# Side-chain replacements in a minibinder against localization factor PodJL

Target sequence, bacterial PodJL: MNISIKKWLFYVMISHIFVVNSVMAQSTQDGLNAYQAENFEKAVKILTPLAENGDTRAQSTLGVIYYNGKGVIEDIDKAYVLFSRAASSGDIDAQFNLANLFLYDPALPVEVEDRDKEAVRWFLHAARQGHADAQYHLGLLLMAGTGVTRNTEEAYLWIHKAALQEHKGAQIFLGEYDE

Starting binder, 75 residues: MSQKIQSIAGEVPAEVAHEYDDELDDDDKGGLFEALRNAARKIDPDAEEDEIAEELEEAAEEFLEELEEEEEEEE

Predicted starting complex, target first:
């Protein structure tokens, strides 16, 4: 096989990789746009194969769809699996949503020994990345000593960080909300 | 549980803690959050926002009444 054929095969390979990546990025955005437009049946159709292939935003968004039963029958177990995958891949919104499942949802399958500790762990991951709702909830958990040793000084530090991002609940909690 | 319940469950503790700030110390604010979390876990996932808010506000009122009774007994 001569040099010309090797260059051709390399070019074909590069072109295929570029086209596949471009198509997958476009398809994910199309699914997210469908979700934002509240076209949930279209969003599910687009996002399901993407989530199965490991697209983190597709997993996170599809998890929300199944959690709320929008355009599908509500499926908390599927939402949990989708959020868990996305959260483990670093998706901040999925980390927040997974923490809320552990904290609030009594129907969640019993897979962990201490749900409150799991909620704190995932809120902390999201809070450290600047997620304002997670910072606020982590603060409330520290105030209560839920899943974590009670620490009101640290609680106020997290709530203050959320308030600096104009989180309404945090601003109200601190008496700093102006409207 | 729906995202409506989660959203309202986050706002009610802040509103109550602010409104009753002179009456609630930090321990009481923690207790308030736990009372509201326990109430939120029992709400019908299909409840409308008005029903969710009413149930959580009722749980907050029960907590505040219980706290007032404890304070009177300590006097």

The binder laid two helices against a largely helical site. Helix 1 ran past target Y67, N100 and Y136 to a patch formed by G169, I172 and F173. Helix 2 covered target L103, Y104, L140 and L141 and reached the polar side chains of D116, R150 and Y156. All structures and binding effects were computed, not measured.

Each design was made from, and compared with, the parent sequence, meaning the best design up to that point. Residues not marked as the target's belong to the binder.

## 1. A9K and A14L

In helix 1, A9 rested on target Y104, and A14 on target G169, I172 and F173. The prediction put this design behind the parent sequence. The binder shifted: K9 only grazed Y104, L14 moved to target Y136 and H137, and M1 lost its contacts. Leucine may have been too large for the alanine's place.

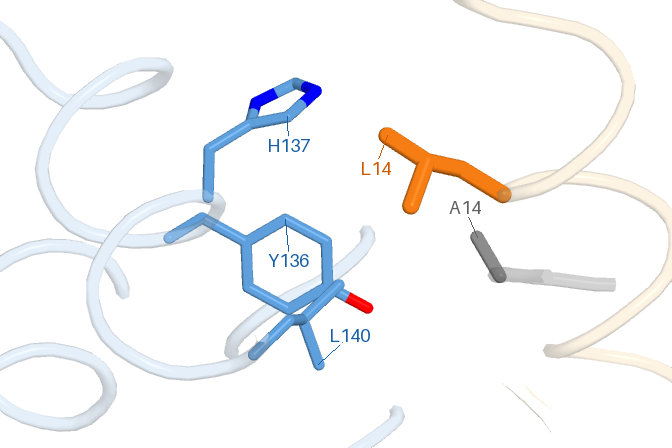
A14L near target Y136, H137 and L140, with the old binder laid onto the new pose (old side chain gray, new orange, target residues blue). These views use one predicted model apiece and draw its polar contacts as dashes; the description keeps to bonds found in a majority of the models.

## 2. A9L and D27E

A9 touched target Y104, while D27 in helix 2 formed a salt bridge with target R150. There was reason to expect weaker binding from this pair. L9 still met Y104, and E27 lay against R150 without the bridge. Either the added bulk or the lost bridge could have contributed.

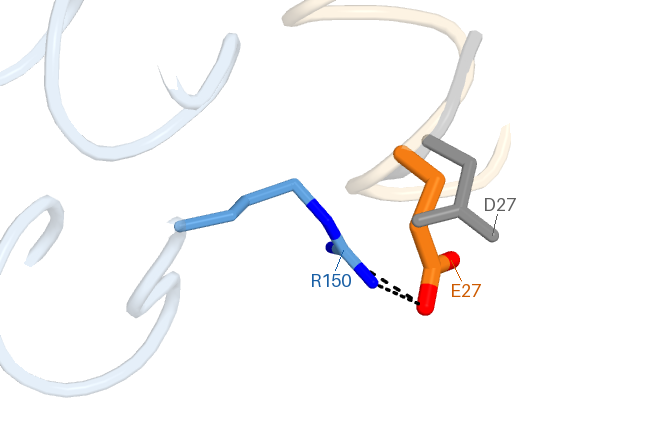
D27E beside target R150.

## 3. D27Q and R41F

D27 paired with target R150, and R41 in helix 2 lay on target Y104 and P106. The replacements were predicted to reduce affinity. Both new side chains kept those neighbors, but neutral Q27 made no salt bridge, and M1 and A9 each lost a contact. Removing charges from this face may have been unfavorable.

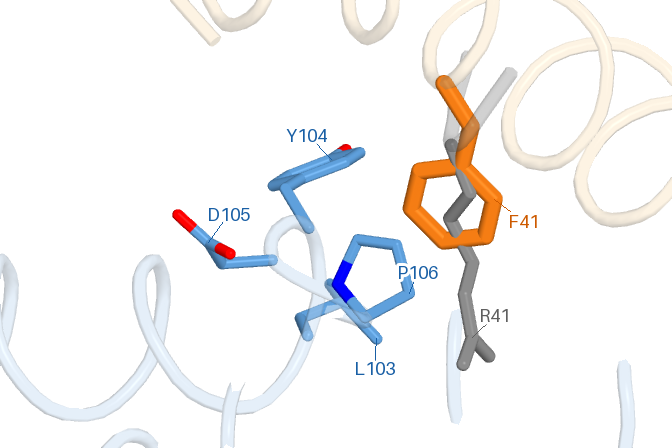
R41F beside target L103, Y104, D105 and P106.

## 4. A14L and E15T

A14 sat against target G169, I172 and F173, and E15 just brushed I172. The modeled complex suggested looser binding. L14 kept I172 and F173 but not G169, T15 had no lasting contact, and A17 left F173. The leucine may have held helix 1 away from the patch.

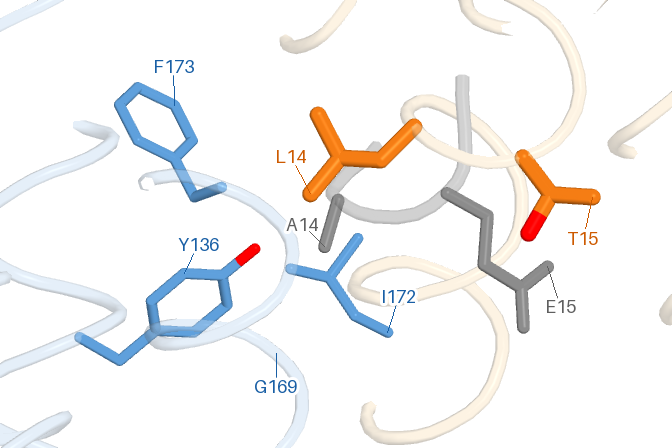
A14L and E15T near target Y136, G169, I172 and F173.

## 5. E11I and P13M

In helix 1, E11 had no stable partner and P13 only skimmed target Y136. Together the replacements greatly improved predicted binding, and this design became the parent sequence. I11 packed against target K168, M13 reached target L140, and Q6 gained a hydrogen bond to target N100. Added nonpolar contact probably helped, as may removal of a proline, which cannot donate a helical hydrogen bond. The share due to each replacement was unresolved.

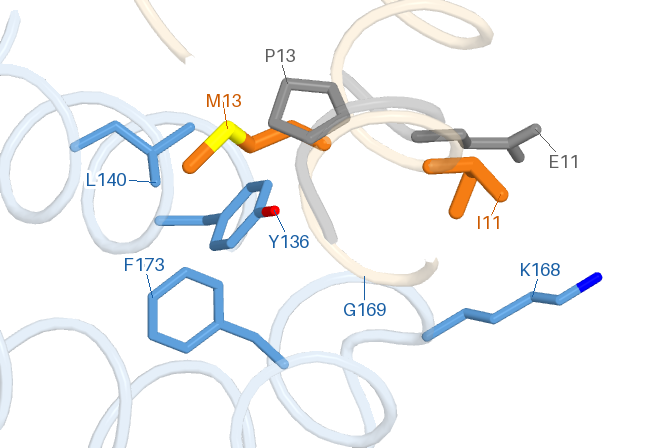
E11I and P13M near target Y136, L140, K168, G169 and F173.

## 6. M1Y and A14V

M1 lay on target Y104 and made backbone hydrogen bonds with target Y67 and D105, while A14 occupied the target G169 patch. This design was expected to fall far behind the parent sequence. No reliable pose emerged, so contacts could not explain the result. Branched valine may have fitted poorly in the helix at this close approach.

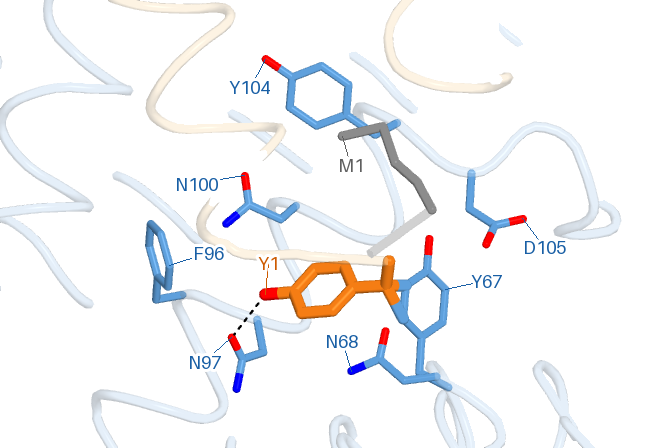
M1Y near target Y67, N68, F96, N97, N100, Y104 and D105.

## 7. E15W and F33T

E15 now rested on target I172, and F33 in helix 2 covered target L140, L141 and A144. The calculation pointed to much weaker binding, and the binder could not be placed with confidence. Small, polar threonine would plausibly leave that hydrophobic surface uncovered, although the bulky tryptophan might also have interfered.

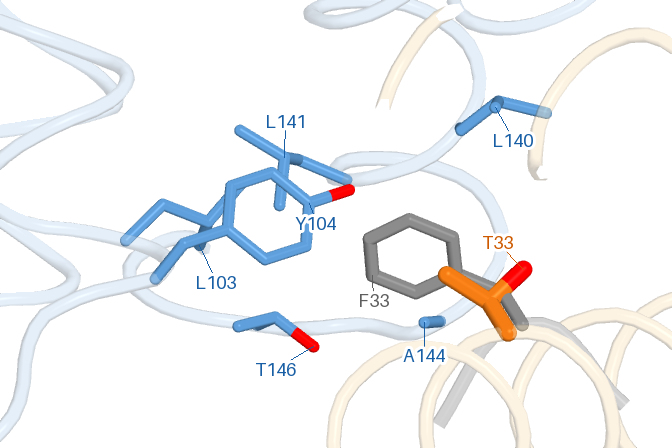
F33T laid onto the parent's pose, with target L103, Y104, L140, L141, A144 and T146.

## 8. A14V and R41F

A14 contacted target G169, I172 and F173. R41 lay on target Y104 and P106 and hydrogen-bonded to the backbone of target L103. The pair was strongly affinity-reducing in the model. V14 lost F173, F41 kept the packing but could not supply the hydrogen bond, and Q6 left target N100. Extra bulk at position 14 may again have disturbed helix 1.

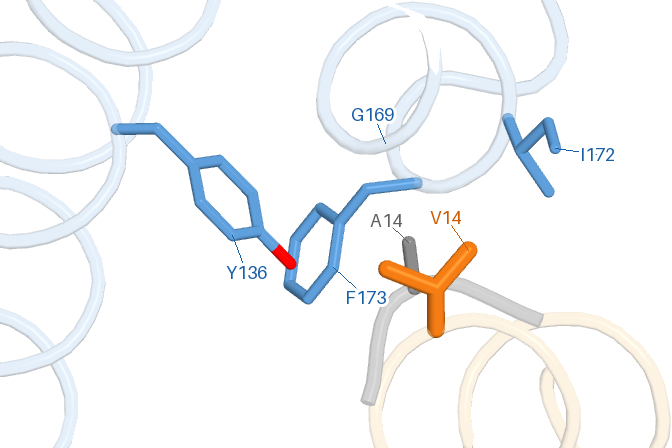
A14V among target Y136, G169, I172 and F173.

## 9. M13I and D26Y

M13 packed against target L140, while D26 in helix 2 touched target T152 and hydrogen-bonded to target Y156. Modeling suggested far looser binding and gave no dependable pose. Isoleucine may have lacked methionine's reach, or tyrosine may have crowded the aspartate's site, but there were no contacts to decide between these.

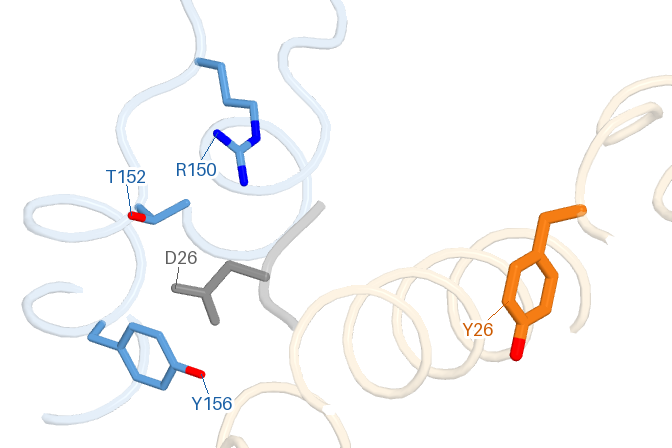
D26Y laid onto the parent's pose, with target R150, T152 and Y156.

## 10. A14F and R41E

A14 faced target G169, I172 and F173, and R41 engaged target L103, Y104 and P106. These replacements severely impaired predicted binding, leaving the pose uncertain. A phenyl ring was probably too large at position 14, and glutamate would have placed negative charge near target D105.

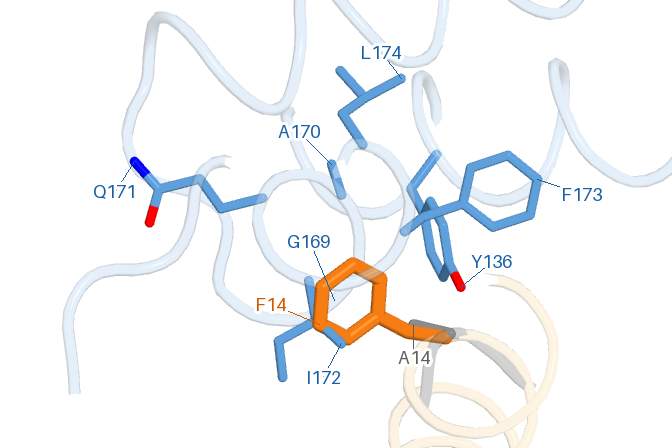
A14F laid onto the parent's pose, with target Y136 and G169 through L174.

## 11. E15S and D26N

E15 lay on target I172, and D26 met target T152 and Y156. The design came out behind the parent sequence in the prediction. S15 scarcely reached I172, and N26 kept T152 but lost the hydrogen bond to Y156. The shorter chain at position 15 or the missing charge at 26 may have been responsible.

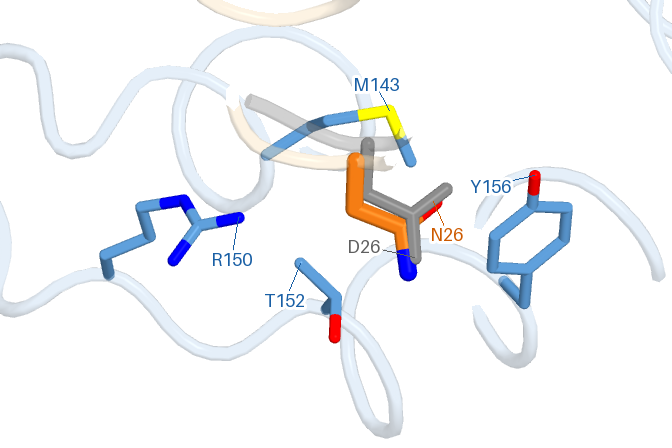
D26N near target M143, R150, T152 and Y156.

## 12. D26E and F33Y

D26 touched target T152 and hydrogen-bonded to target Y156, while F33 covered target L140, L141 and A144. Binding was expected to be neither stronger nor weaker, and the parent sequence was retained. Y33 covered the same residues, suggesting that an aromatic ring sufficed. E26 kept T152 and its charge but not the hydrogen bond, which therefore seemed dispensable here.

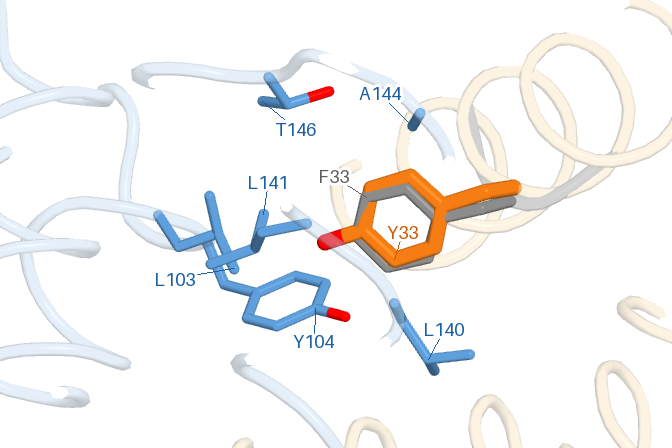
F33Y among target L103, Y104, L140, L141, A144 and T146.

## 13. I11E and A14G

I11 packed against target K168, and A14 against target G169, I172 and F173. The pair was computed to be about affinity-neutral and was not carried forward. E11 formed a salt bridge with K168 and G14 a backbone hydrogen bond with target Y136, while Q3 and Q6 lost contacts with target Y67. These gains and losses may have balanced.

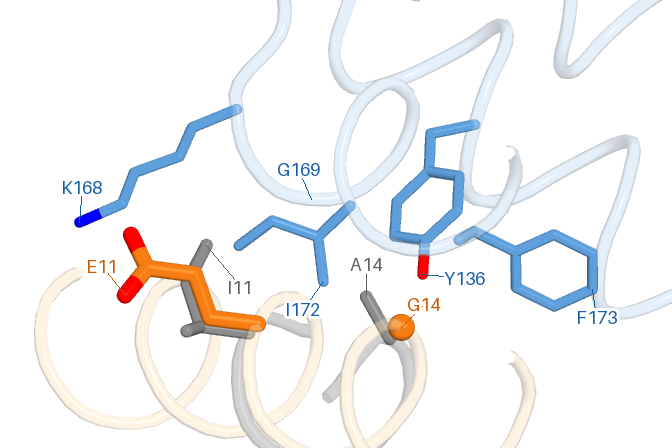
A14G and I11E near target Y136, K168, G169, I172 and F173.

## 14. E15K and F33Y

E15 rested on target I172, and F33 on target L140, L141 and A144. The model suggested essentially unchanged binding, so the parent sequence stood. Both new residues preserved these contacts, although R41 lost its hydrogen bond to target L103. Position 15 appeared to need a long, flexible chain more than a particular charge.

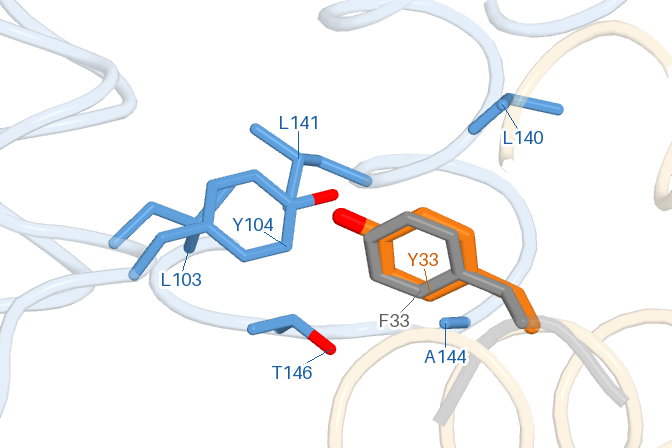
F33Y, here accompanying E15K, with target L103, Y104, L140, L141, A144 and T146.

## 15. A14G and D27E

A14 lay against target G169, I172 and F173, and D27 formed a salt bridge with target R150. The pair improved predicted binding and became the parent sequence. G14 touched its surroundings only lightly, and E27 packed on R150 without the bridge. M13 gained target F173, and E34 packed against target T146. Removing the methyl group may have let helix 1 settle differently, but neither replacement was tested alone, and each had earlier appeared in a design that brought no gain.

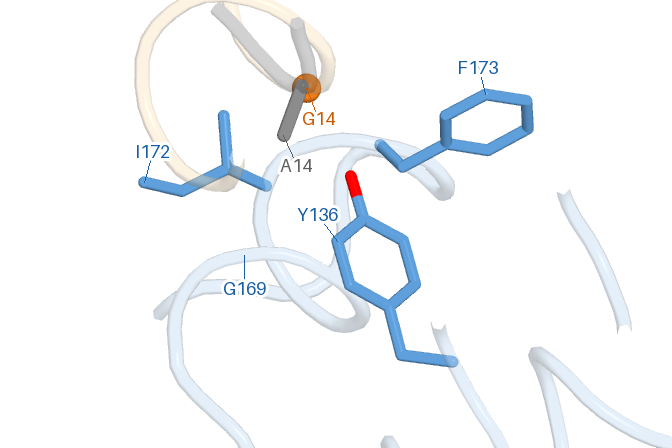
A14G near target Y136, G169, I172 and F173.

## 16. S2I and G14F

S2, in the N-terminal loop, just reached target Y67, and G14 lightly touched target Y136, G169, I172 and F173. The prediction placed this design far behind the parent sequence. I2 made a backbone hydrogen bond with Y67 and packed among target Y67, N100, L101, Y104 and D105, but M1 lost its contacts. F14 met G169 and I172. The new packing apparently could not offset a displaced M1 or bulk at position 14.

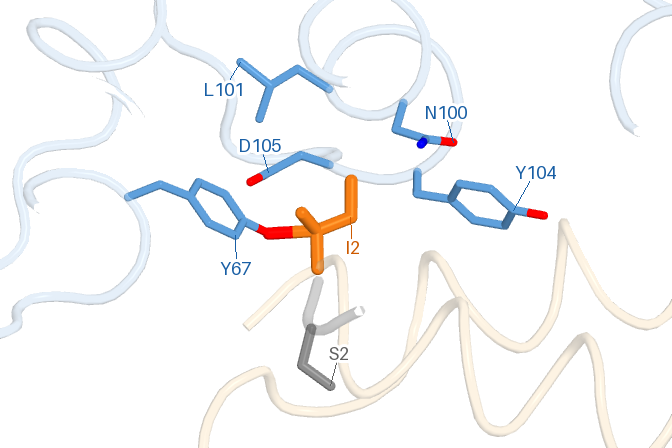
S2I among target Y67, N100, L101, Y104 and D105.

## The best design and what the target favored

Design 15 was the best overall, carrying E11I, P13M, A14G and D27E. It was predicted to bind far better than the starting binder, with a confidently modeled interface.

Final sequence: MSQKIQSIAGIVMGEVAHEYDDELDDEDKGGLFEALRNAARKIDPDAEEDEIAEELEEAAEEFLEELEEEEEEEE

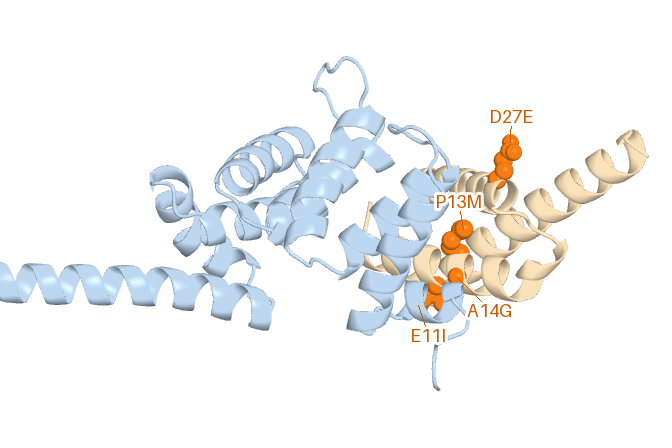
The final complex, with the target pale blue, the binder pale orange and side chains that differ from the start as orange spheres.

Because replacements came in pairs, preferences at single positions remained inferences. On helix 1, the predictions favored methionine at 13 to reach target L140 and F173, isoleucine at 11 against target K168, glycine or alanine at 14, and a long, flexible chain at 15 over target I172. On helix 2, they favored phenylalanine or tyrosine at 33 over target L140 and L141, and acidic residues at 26 and 27, although the salt bridge to target R150 was not required.

The best model also retained M1 against target Y67, Y104 and D105, and R41 on Y104. R37, which bridged to target D116, and K29 and E34, which hydrogen-bonded to target Y156 and T146, were never varied.

The predictions argued most consistently against leucine, valine or phenylalanine at position 14. Designs that enlarged A9, replaced R41, neutralized position 26 or 27, put a short or bulky residue at 15, or removed the ring at 33 also fared worse.